# Designing a minibinder for the transmembrane protein 256 homolog of Dictyostelium

Let's begin with the two sequences.

Target, transmembrane protein 256 homolog (possibly one domain of it): MNELWWKIGGISACSAIISGAYGGHGLKKKVTDVARQDIWKTAQQYHLYHSFALFLVPFSTQQNIVGPMFLTGILLFSGSLYNLSLTNRKIGVSPIGGFLFMAGWVILGMTLDKSLFLRN

Starting binder, a 70-residue minibinder: VKFQLIQLKIMEFGLKSLLKKVKELRKETTNKEQKRKARYLEIIIEAALFQVQQQIQQVEENPGTFDDFF

In silico complex, binder last:
């Protein structure tokens, strides 16, 4: 079993937790607009959701597809929303990240690698 | 609201599909170690599914401005 996506998921989850801690304290000192603070919270929620998705990737027969889809989705969706929260400048790529997430979940749900449980 | 809900529903679909397959595999497996490994995966998927379902409920009760970013 390739441990790559497990490791990436762990790193991503750690960074999502750090981002959440920043959103509760440091962000509020720099950004007083509640709407922009809520954007950060959304970015962090989806960052963490899809970090957990990365932990599930090793159980897919299509991990070389779904892993990059989830990781790229985090970068485009959560990354662009983090930026929007901090700078109030819309990059406009979050819909692409959202579609990557949706496609990733469909493929992941349909592609369980049963051989992982039939081996001794 | 509508796009956010669609995203969450698709996440729920993927998790439910995966959970169903893991539960079936756990029942088919007779090796105790493999059953335990499948049960651990099942618990992780159930926890993730619970979180997604809680978020779906929250969005339905308090629609936000999430769709403004699509």
């Amino acid at each position: 079993m390739n441990e790559l996506w497990w490791k990436i998921g762990g790193i991503s989850a750690c960074s999502a937790i750090i981002s959440g801690a920043y959103g509760g304290h440091g962000l509020k000192k720099k950004v007083t607009d509640v709407a922009r603070q809520d954007i950060w919270k959304t970015a962090q929620q989806y960052h963490l959701y899809h970090s957990f998705a990365l932990f599930l990737v090793p159980f897919s027969t299509q991990q070389n597809i779904v892993g990059p889809m989830f990781l790229t989705g985090i970068l485009l969706f959560s990354g662009s929303l983090y930026n929007l929260s901090l700078t109030n400048r819309k990059i406009g790529v979050s819909p692409i990240g959202g579609f990557l997430f949706m496609a990733g979940w469909v493929i992941l749900g349909m592609t369980l690698d049963k051989s992982l449980f039939l081996r001794n | 609201v509508k796009f956010q809900l669609i995203q969450l529903k698709i996440m729920e679909f993927g998790l439910k599909s995966l959970l169903k397959k893991v539960k079936e595999l756990r029942k088919e497996t007779t090796n105790k170690e493999q059953k335990r490994k499948a049960r651990y995966l099942e618990i992780i998927i159930e926890a993730a599914l619970f979180q997604v379902q809680q978020q779906i409920q929250q969005v339905e009760e308090n629609p936000g401005t999430f769709d403004d970013f699509f």

The target site was mostly greasy. Its helices offered aromatic residues such as the target's Y46, Y49, F52, F59, F77, W105 and F117, with aliphatic L108 and L112 among them. The binder met this surface with two helices and a C-terminal tail. Helix 1 ran along Y46, M102, W105 and L112; helix 2 reached F59 and F117; the tail put F66, F69 and F70 near T42, F77, L81 and P95.

Everything here, structures and outcomes alike, was computed by models; nothing was measured at the bench. Each mutant was compared with the working design, meaning the best one so far.

## 1. G14Y with K21F

Both replacements were in helix 1. The binder's G14 only grazed the target's W105 and G109. K21 lay against L112, and its side chain hydrogen-bonded to the backbone of G109 and M110.

The mutant came out behind in the prediction, so the working design stayed as it was. Neither new aromatic ring was placed confidently. F21 cannot make the side-chain hydrogen bonds K21 made, which may have contributed, but the two changes were not separated.

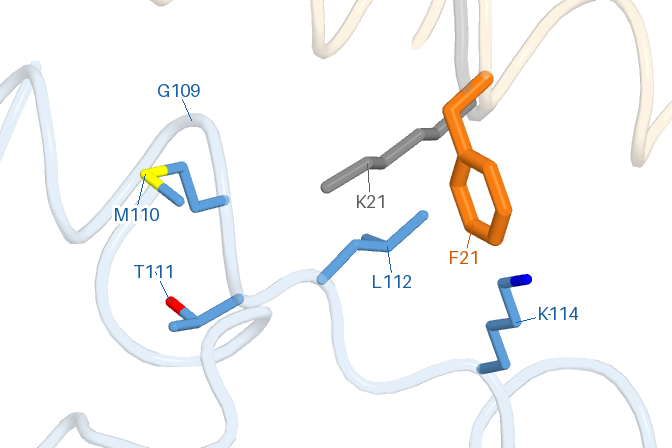
Close-up of K21F laid onto the earlier design's pose: old side chain gray, new one orange, and target residues G109, M110, T111, L112 and K114 blue. Throughout, dashed lines are the polar contacts of just the one model drawn; the discussion ignores those that don't recur across predictions.

## 2. L18I with F70I

L18, in helix 1, touched the target's G109 and L112. F70, in the tail, lay against F77, P95 and G98. Both became isoleucine.

Predicted binding was unchanged, and the replacements were not kept. I18 moved its contacts to L108 and G109. I70 lost the old packing, though its backbone now hydrogen-bonded to K90. Nearby, F69 lost its backbone hydrogen bond to S94. The contacts don't show why these losses cost so little.

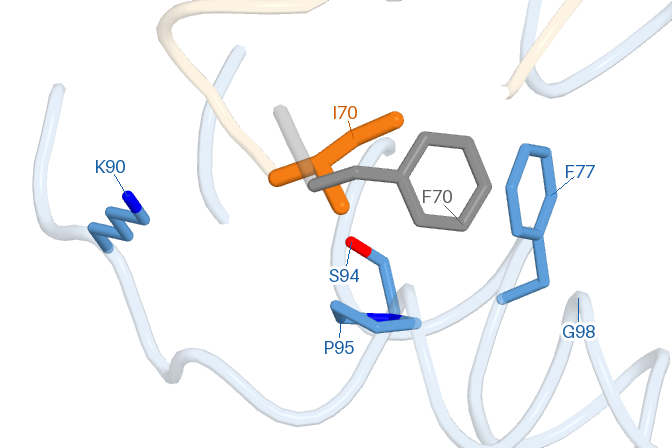
Close-up of F70I with target residues F77, K90, S94, P95 and G98.

## 3. L25Y

L25 sat near the end of helix 1, against the target's F117. Would a larger side chain with a hydroxyl serve there?

In the prediction, this mutant fell behind, and L25 stayed. The model gave Y25 no dependable position. Probably the added size and polarity suited this greasy spot less well than leucine did.

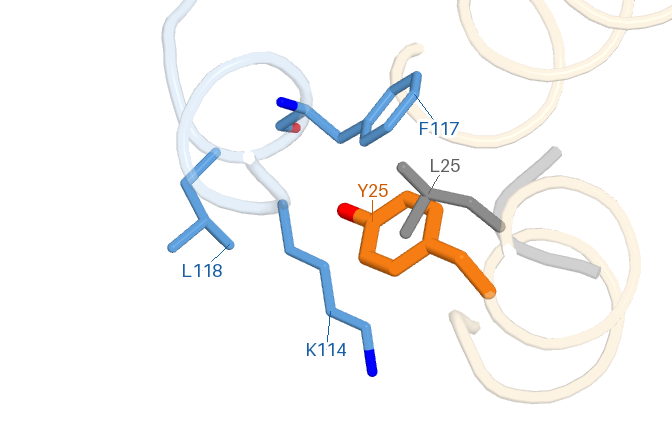
Close-up of L25Y with target residues K114, F117 and L118.

## 4. L18Y, V22M and F66V

Three replacements went in together. L18 touched G109 and L112, V22 touched L112, and the tail's F66 lay against T42, Y46 and F77.

Predicted binding was unchanged, so the working design carried on without them. Y18 added L108 to its contacts and M22 added F117, while V66 kept T42, gained I39 and gave up Y46 and F77. Gains in helix 1 may have offset losses in the tail, but the mutant can't tell us which change did what.

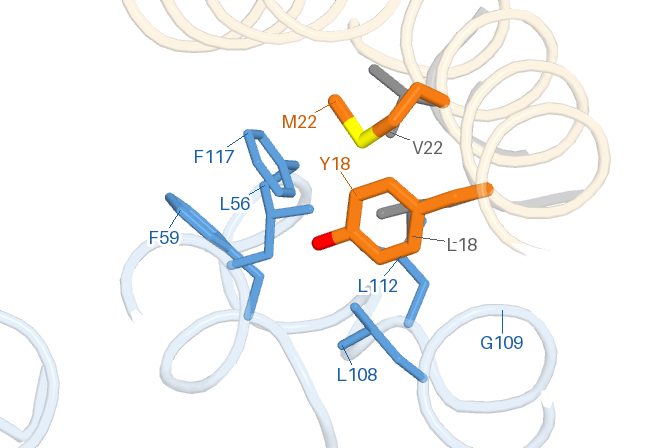
Close-up of L18Y and V22M with target residues L56, F59, L108, G109, L112 and F117.

## 5. L18D with Q51R

Here L18, still touching G109 and L112, became an acid. In helix 2, Q51, which had no lasting contact with the target, became arginine.

The mutant came out behind, and neither replacement was carried forward. Neither new side chain had a confident position. A negative charge beside L112 is a likely burden, though R51 came along and may share the blame.

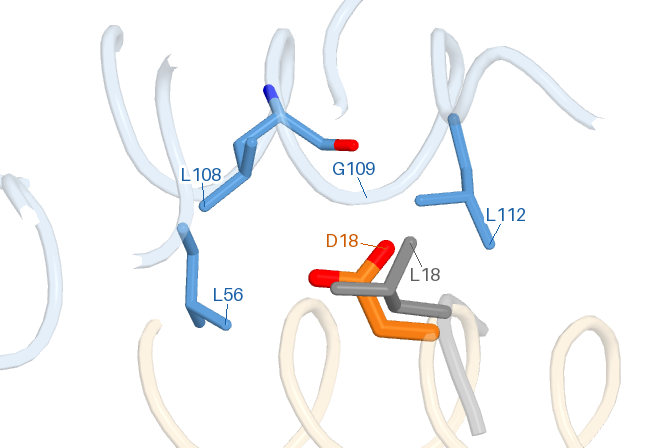
Close-up of L18D with target residues L56, L108, G109 and L112.

## 6. A48L

A48 was in helix 2, facing the target but without a lasting contact. The replacement simply made it a larger aliphatic residue.

This mutant came out ahead in the prediction, and A48L joined the working design. L48 now lay against the target's F52. Some tail contacts disappeared, including F69's with L81 and F70's with G98. The likely reason for the gain is added hydrophobic contact on helix 2.

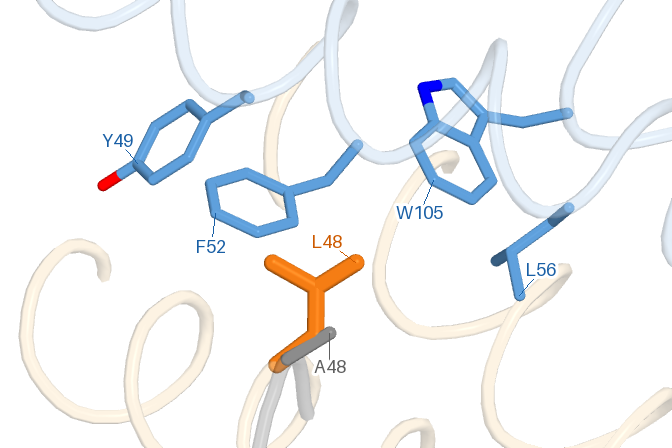
Close-up of A48L with target residues Y49, F52, L56 and W105.

## 7. V22H

V22, in helix 1, lay against L112. Histidine is larger and more polar.

Predicted binding was reduced, and valine stayed. H22 exchanged L112 for F117, while the binder's Q34 and K37 both lost their contact with F117. A polar ring was probably a poor substitute for a small greasy side chain here.

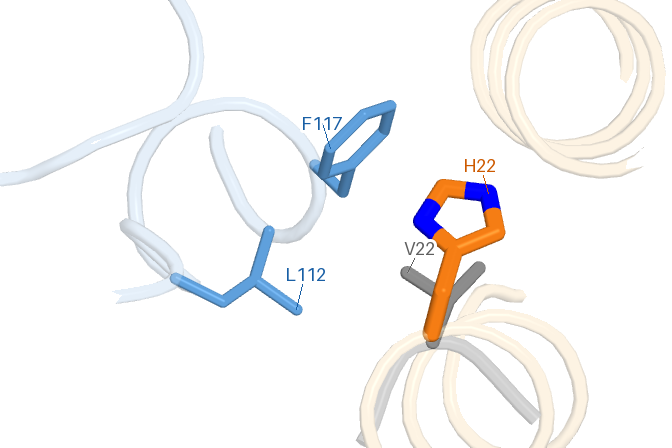
Close-up of V22H with target residues L112 and F117.

## 8. F66Y

In the tail, F66 now touched the target's T42 and F77. This replacement kept the ring and added a hydroxyl.

Predicted binding was unchanged, and the working design kept phenylalanine. Y66 held both contacts and added Y46. The ring appears to do most of the work here, with the hydroxyl making little difference.

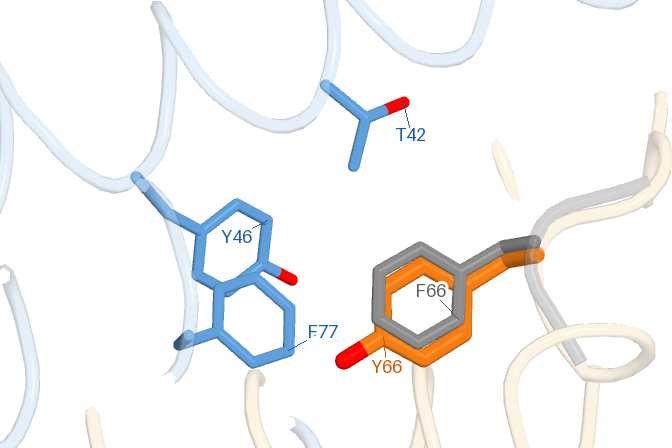
Close-up of F66Y with target residues T42, Y46 and F77.

## 9. L8F with M11A

These helix 1 replacements pulled in opposite directions on size. L8 only grazed Y46 and Y49, while M11 lay against Y49, H50 and W105.

The result was level with the working design, which went forward unaltered. F8 packed firmly against Y46 and Y49; A11 kept only W105. The larger residue may have made up for the smaller one, but that balance is a guess.

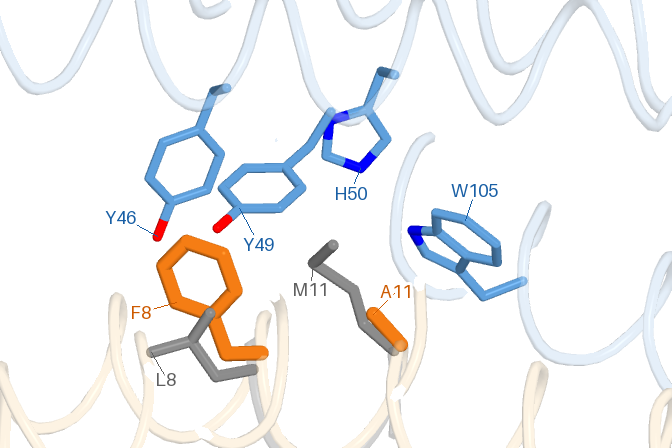
Close-up of L8F and M11A with target residues Y46, Y49, H50 and W105.

## 10. Q7M with K37L

Both replacements turned a polar residue into a greasy one. Q7, in helix 1, touched Y46 and M102. K37, in helix 2, touched F117, and its side chain hydrogen-bonded to the backbone of L116.

Predicted binding was improved, and both were carried forward. M7 kept its old contacts and added F77 and G98. L37 gave up the hydrogen bond but lay against F59 as well as F117. Greasy side chains probably suited these surroundings better, although the pair can't be divided.

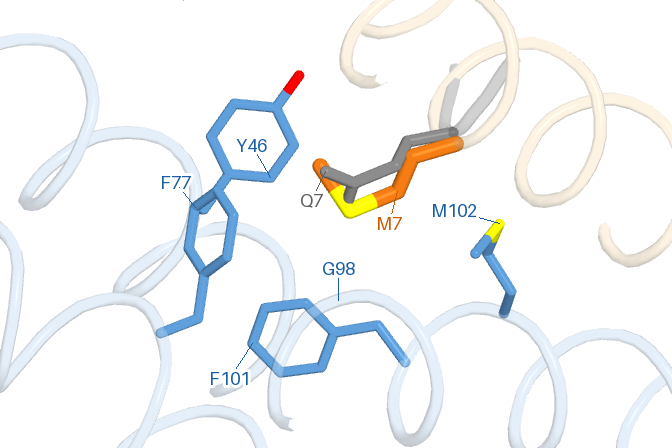
Close-up of Q7M with target residues Y46, F77, G98, F101 and M102.

## 11. F3A, F66W and F70L

This mutant altered three aromatic residues. F3, at the start of helix 1, touched G98 and M102. In the tail, F66 touched T42 and F77, and F70 touched F77, S94 and P95.

It came out behind, and all three phenylalanines stayed. W66 held its contacts and added Y46, but A3 and L70 had no lasting contact. Lost aromatic packing at those two positions is a reasonable explanation, without showing which mattered more.

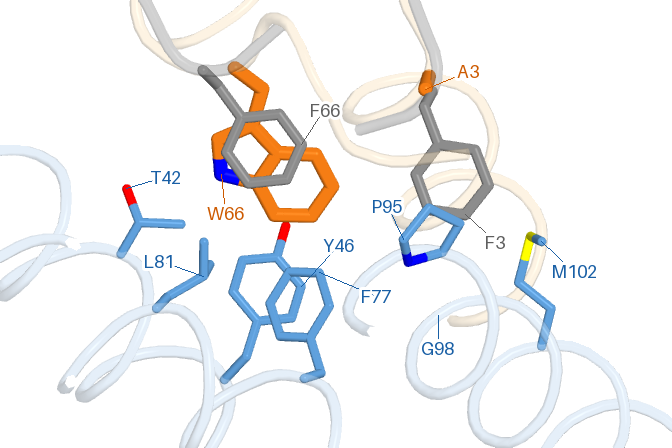
Close-up of F66W and F3A with target residues T42, Y46, F77, L81, P95, G98 and M102.

## 12. K21Q

Back to K21, which still touched L112 and hydrogen-bonded through its side chain to the backbone of G109 and M110. Glutamine is shorter and uncharged, but still polar.

The mutant came out ahead in the prediction, and Q21 entered the working design. It kept L112 and the hydrogen bond to G109's backbone, losing the one to M110. Dropping the positive charge near a greasy surface may have helped.

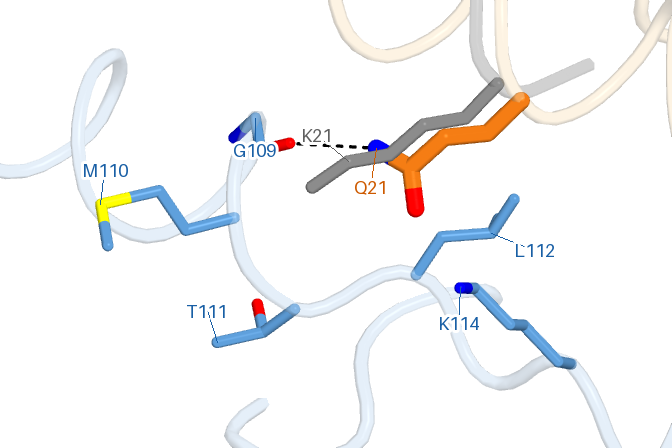
Close-up of K21Q with target residues G109, M110, T111, L112 and K114.

## 13. L8M, L18R and F69Q

L8 grazed Y46 and Y49. L18 lay against L108, G109 and L112. The tail's F69 touched I39, L81 and L84, and its backbone hydrogen-bonded to S94.

Predicted binding was reduced by a wide margin, and none of the three was kept. M8 gained firmer contact with Y46 and Y49. R18 even hydrogen-bonded to the backbone of F59 and L108. Q69, however, kept only I39. A charge at 18 and a lost ring at 69 are both plausible causes, not separable here.

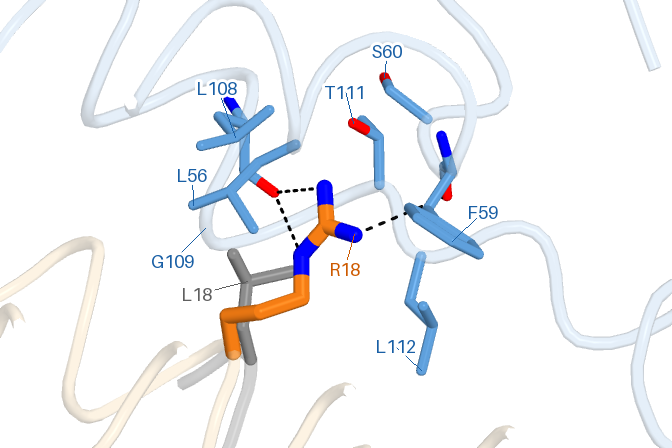
Close-up of L18R with target residues L56, F59, S60, L108, G109, T111 and L112.

## 14. M7F

M7, brought in earlier, lay against Y46, G98, F101 and M102. Could an aromatic ring do better?

The prediction put this mutant behind, so methionine stayed. F7 kept Y46, G98 and M102 and traded F101 for F77. Contacts alone don't account for the drop; perhaps the rigid ring fitted less well than the flexible methionine.

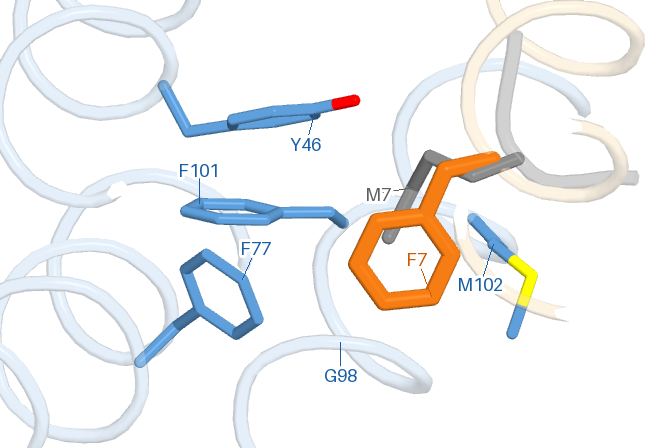
Close-up of M7F with target residues Y46, F77, G98, F101 and M102.

## 15. I10L with N31W

I10, in helix 1, lay against M102. N31, in the loop between the helices, only grazed R119.

This mutant came out behind, and neither replacement was kept. L10 held M102 and W31 packed against R119, yet Q34 lost its side-chain hydrogen bonds to the backbone of L116 and R119. Those losses may explain the result, but their source is unclear.

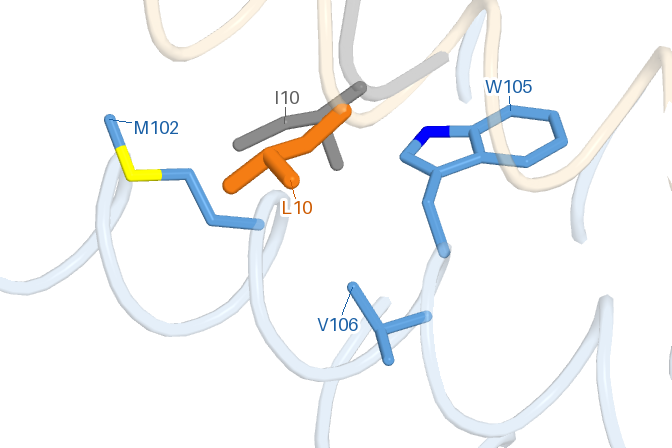
Close-up of I10L with target residues M102, W105 and V106.

## 16. G14N, Y40F and Q55H

G14 grazed W105 and G109. Y40, in helix 2, had no lasting contact. Q55, farther along that helix, hydrogen-bonded to Q45.

Together they brought an improvement in predicted binding, and all three were carried forward. N14 packed against W105 and G109, F40 reached W6, and H55 touched Q45, Y46 and Y49, with a hydrogen bond to Y49. S17 lost its contacts with G109. The broader contact may explain the gain, but no single replacement can claim it.

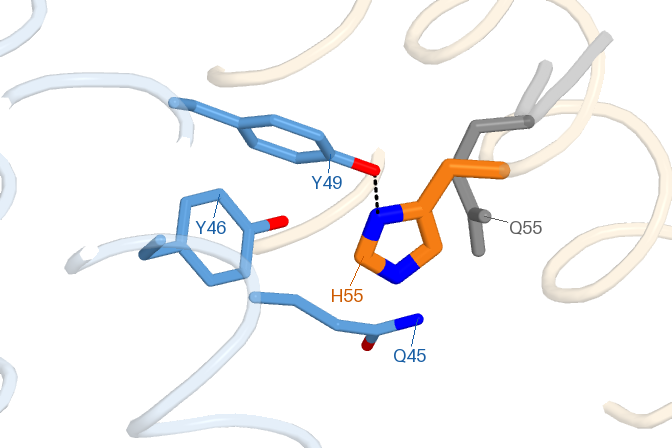
Close-up of Q55H with target residues Q45, Y46 and Y49.

## 17. I6V with N31Y

I6 grazed M102 from helix 1, and N31 grazed R119 from the loop. Both replacements were at the edge of the interface.

Predicted binding held level, and the working design stayed as it was. V6 and Y31 made the same slight contacts as before, while Q34 lost its packing against R119. So little changed at either position that a level result is unsurprising.

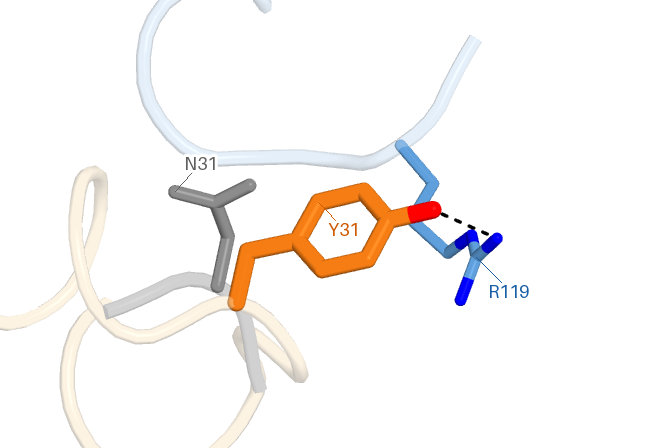
Close-up of N31Y with target residue R119.

## 18. L41A with A47I

In helix 2, L41 lay against F59, while A47 had no lasting contact. One replacement removed bulk and the other added it.

The mutant came out ahead in the prediction, and both changes joined the working design. A41 still touched F59, and I47 now reached F52. Q21 lost its hydrogen bond to G109's backbone. The new greasy contact at F52 is a plausible source of the gain, though L41A may also have contributed.

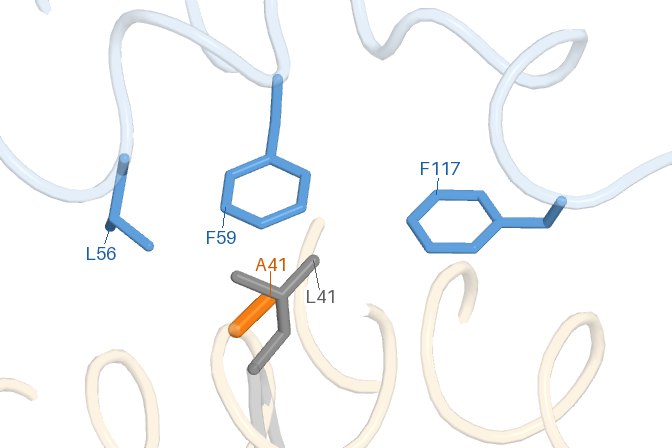
Close-up of L41A with target residues L56, F59 and F117.

## 19. V59L

V59 was far along helix 2, without lasting contact with the target. Leucine made it slightly larger.

Predicted binding was unchanged, and valine stayed. L59 made no lasting contact either, which fits a position outside the interface.

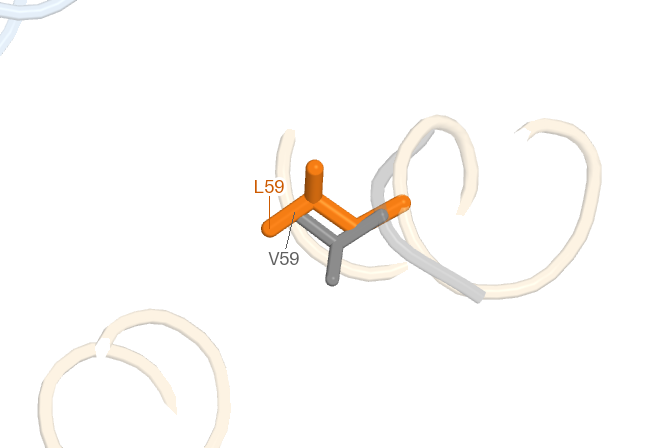
Close-up of V59L, with no target residue near enough to be drawn.

## The design that came through

The best design carried Q7M, G14N, K21Q, K37L, Y40F, L41A, A47I, A48L and Q55H. Its prediction was far ahead of the start, with a confidently modelled interface.

Best design: VKFQLIMLKIMEFNLKSLLKQVKELRKETTNKEQKRLARFAEIIIEILLFQVQQHIQQVEENPGTFDDFF

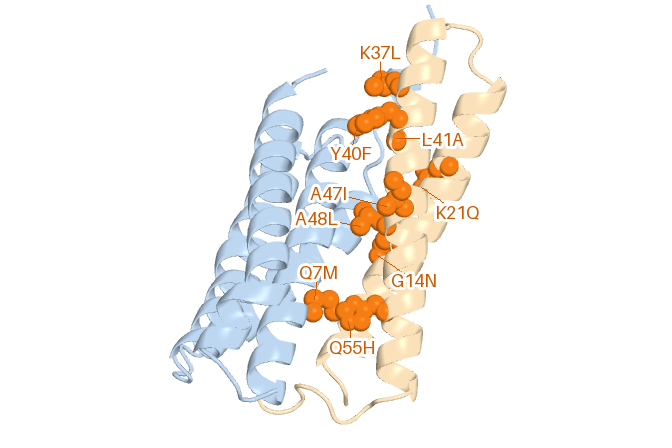
The whole complex, target pale blue and binder pale orange, with side chains that differ from the start as orange spheres.

## What this target wants from a binder

The predictions favor a greasy helix 1 facing Y46, M102, W105 and L112. Position 7 favored methionine over phenylalanine. Position 18 tolerated isoleucine and tyrosine in mixed mutants, while both mutants with a charge there fell behind. Valine at 22 beat histidine, and leucine at 25 beat tyrosine. At 21, uncharged glutamine beat lysine.

On helix 2, the predictions favor aliphatic or aromatic side chains facing W6, F52, F59 and F117. Leucine at 48 has the clearest support because it was tested alone. Support for L37, F40 and I47 comes from combinations, as it does for H55 beside Y49.

In the tail, an aromatic at 66 is a sound choice, with phenylalanine and tyrosine equivalent. Keeping F69 and F70 is prudent, though F70I was tolerated in one pair.

What should be avoided? Chiefly charge against the L108 and L112 patch, and polar groups at greasy contacts without a good reason. More contact is no guarantee either: several mutants gained contacts and still fell behind.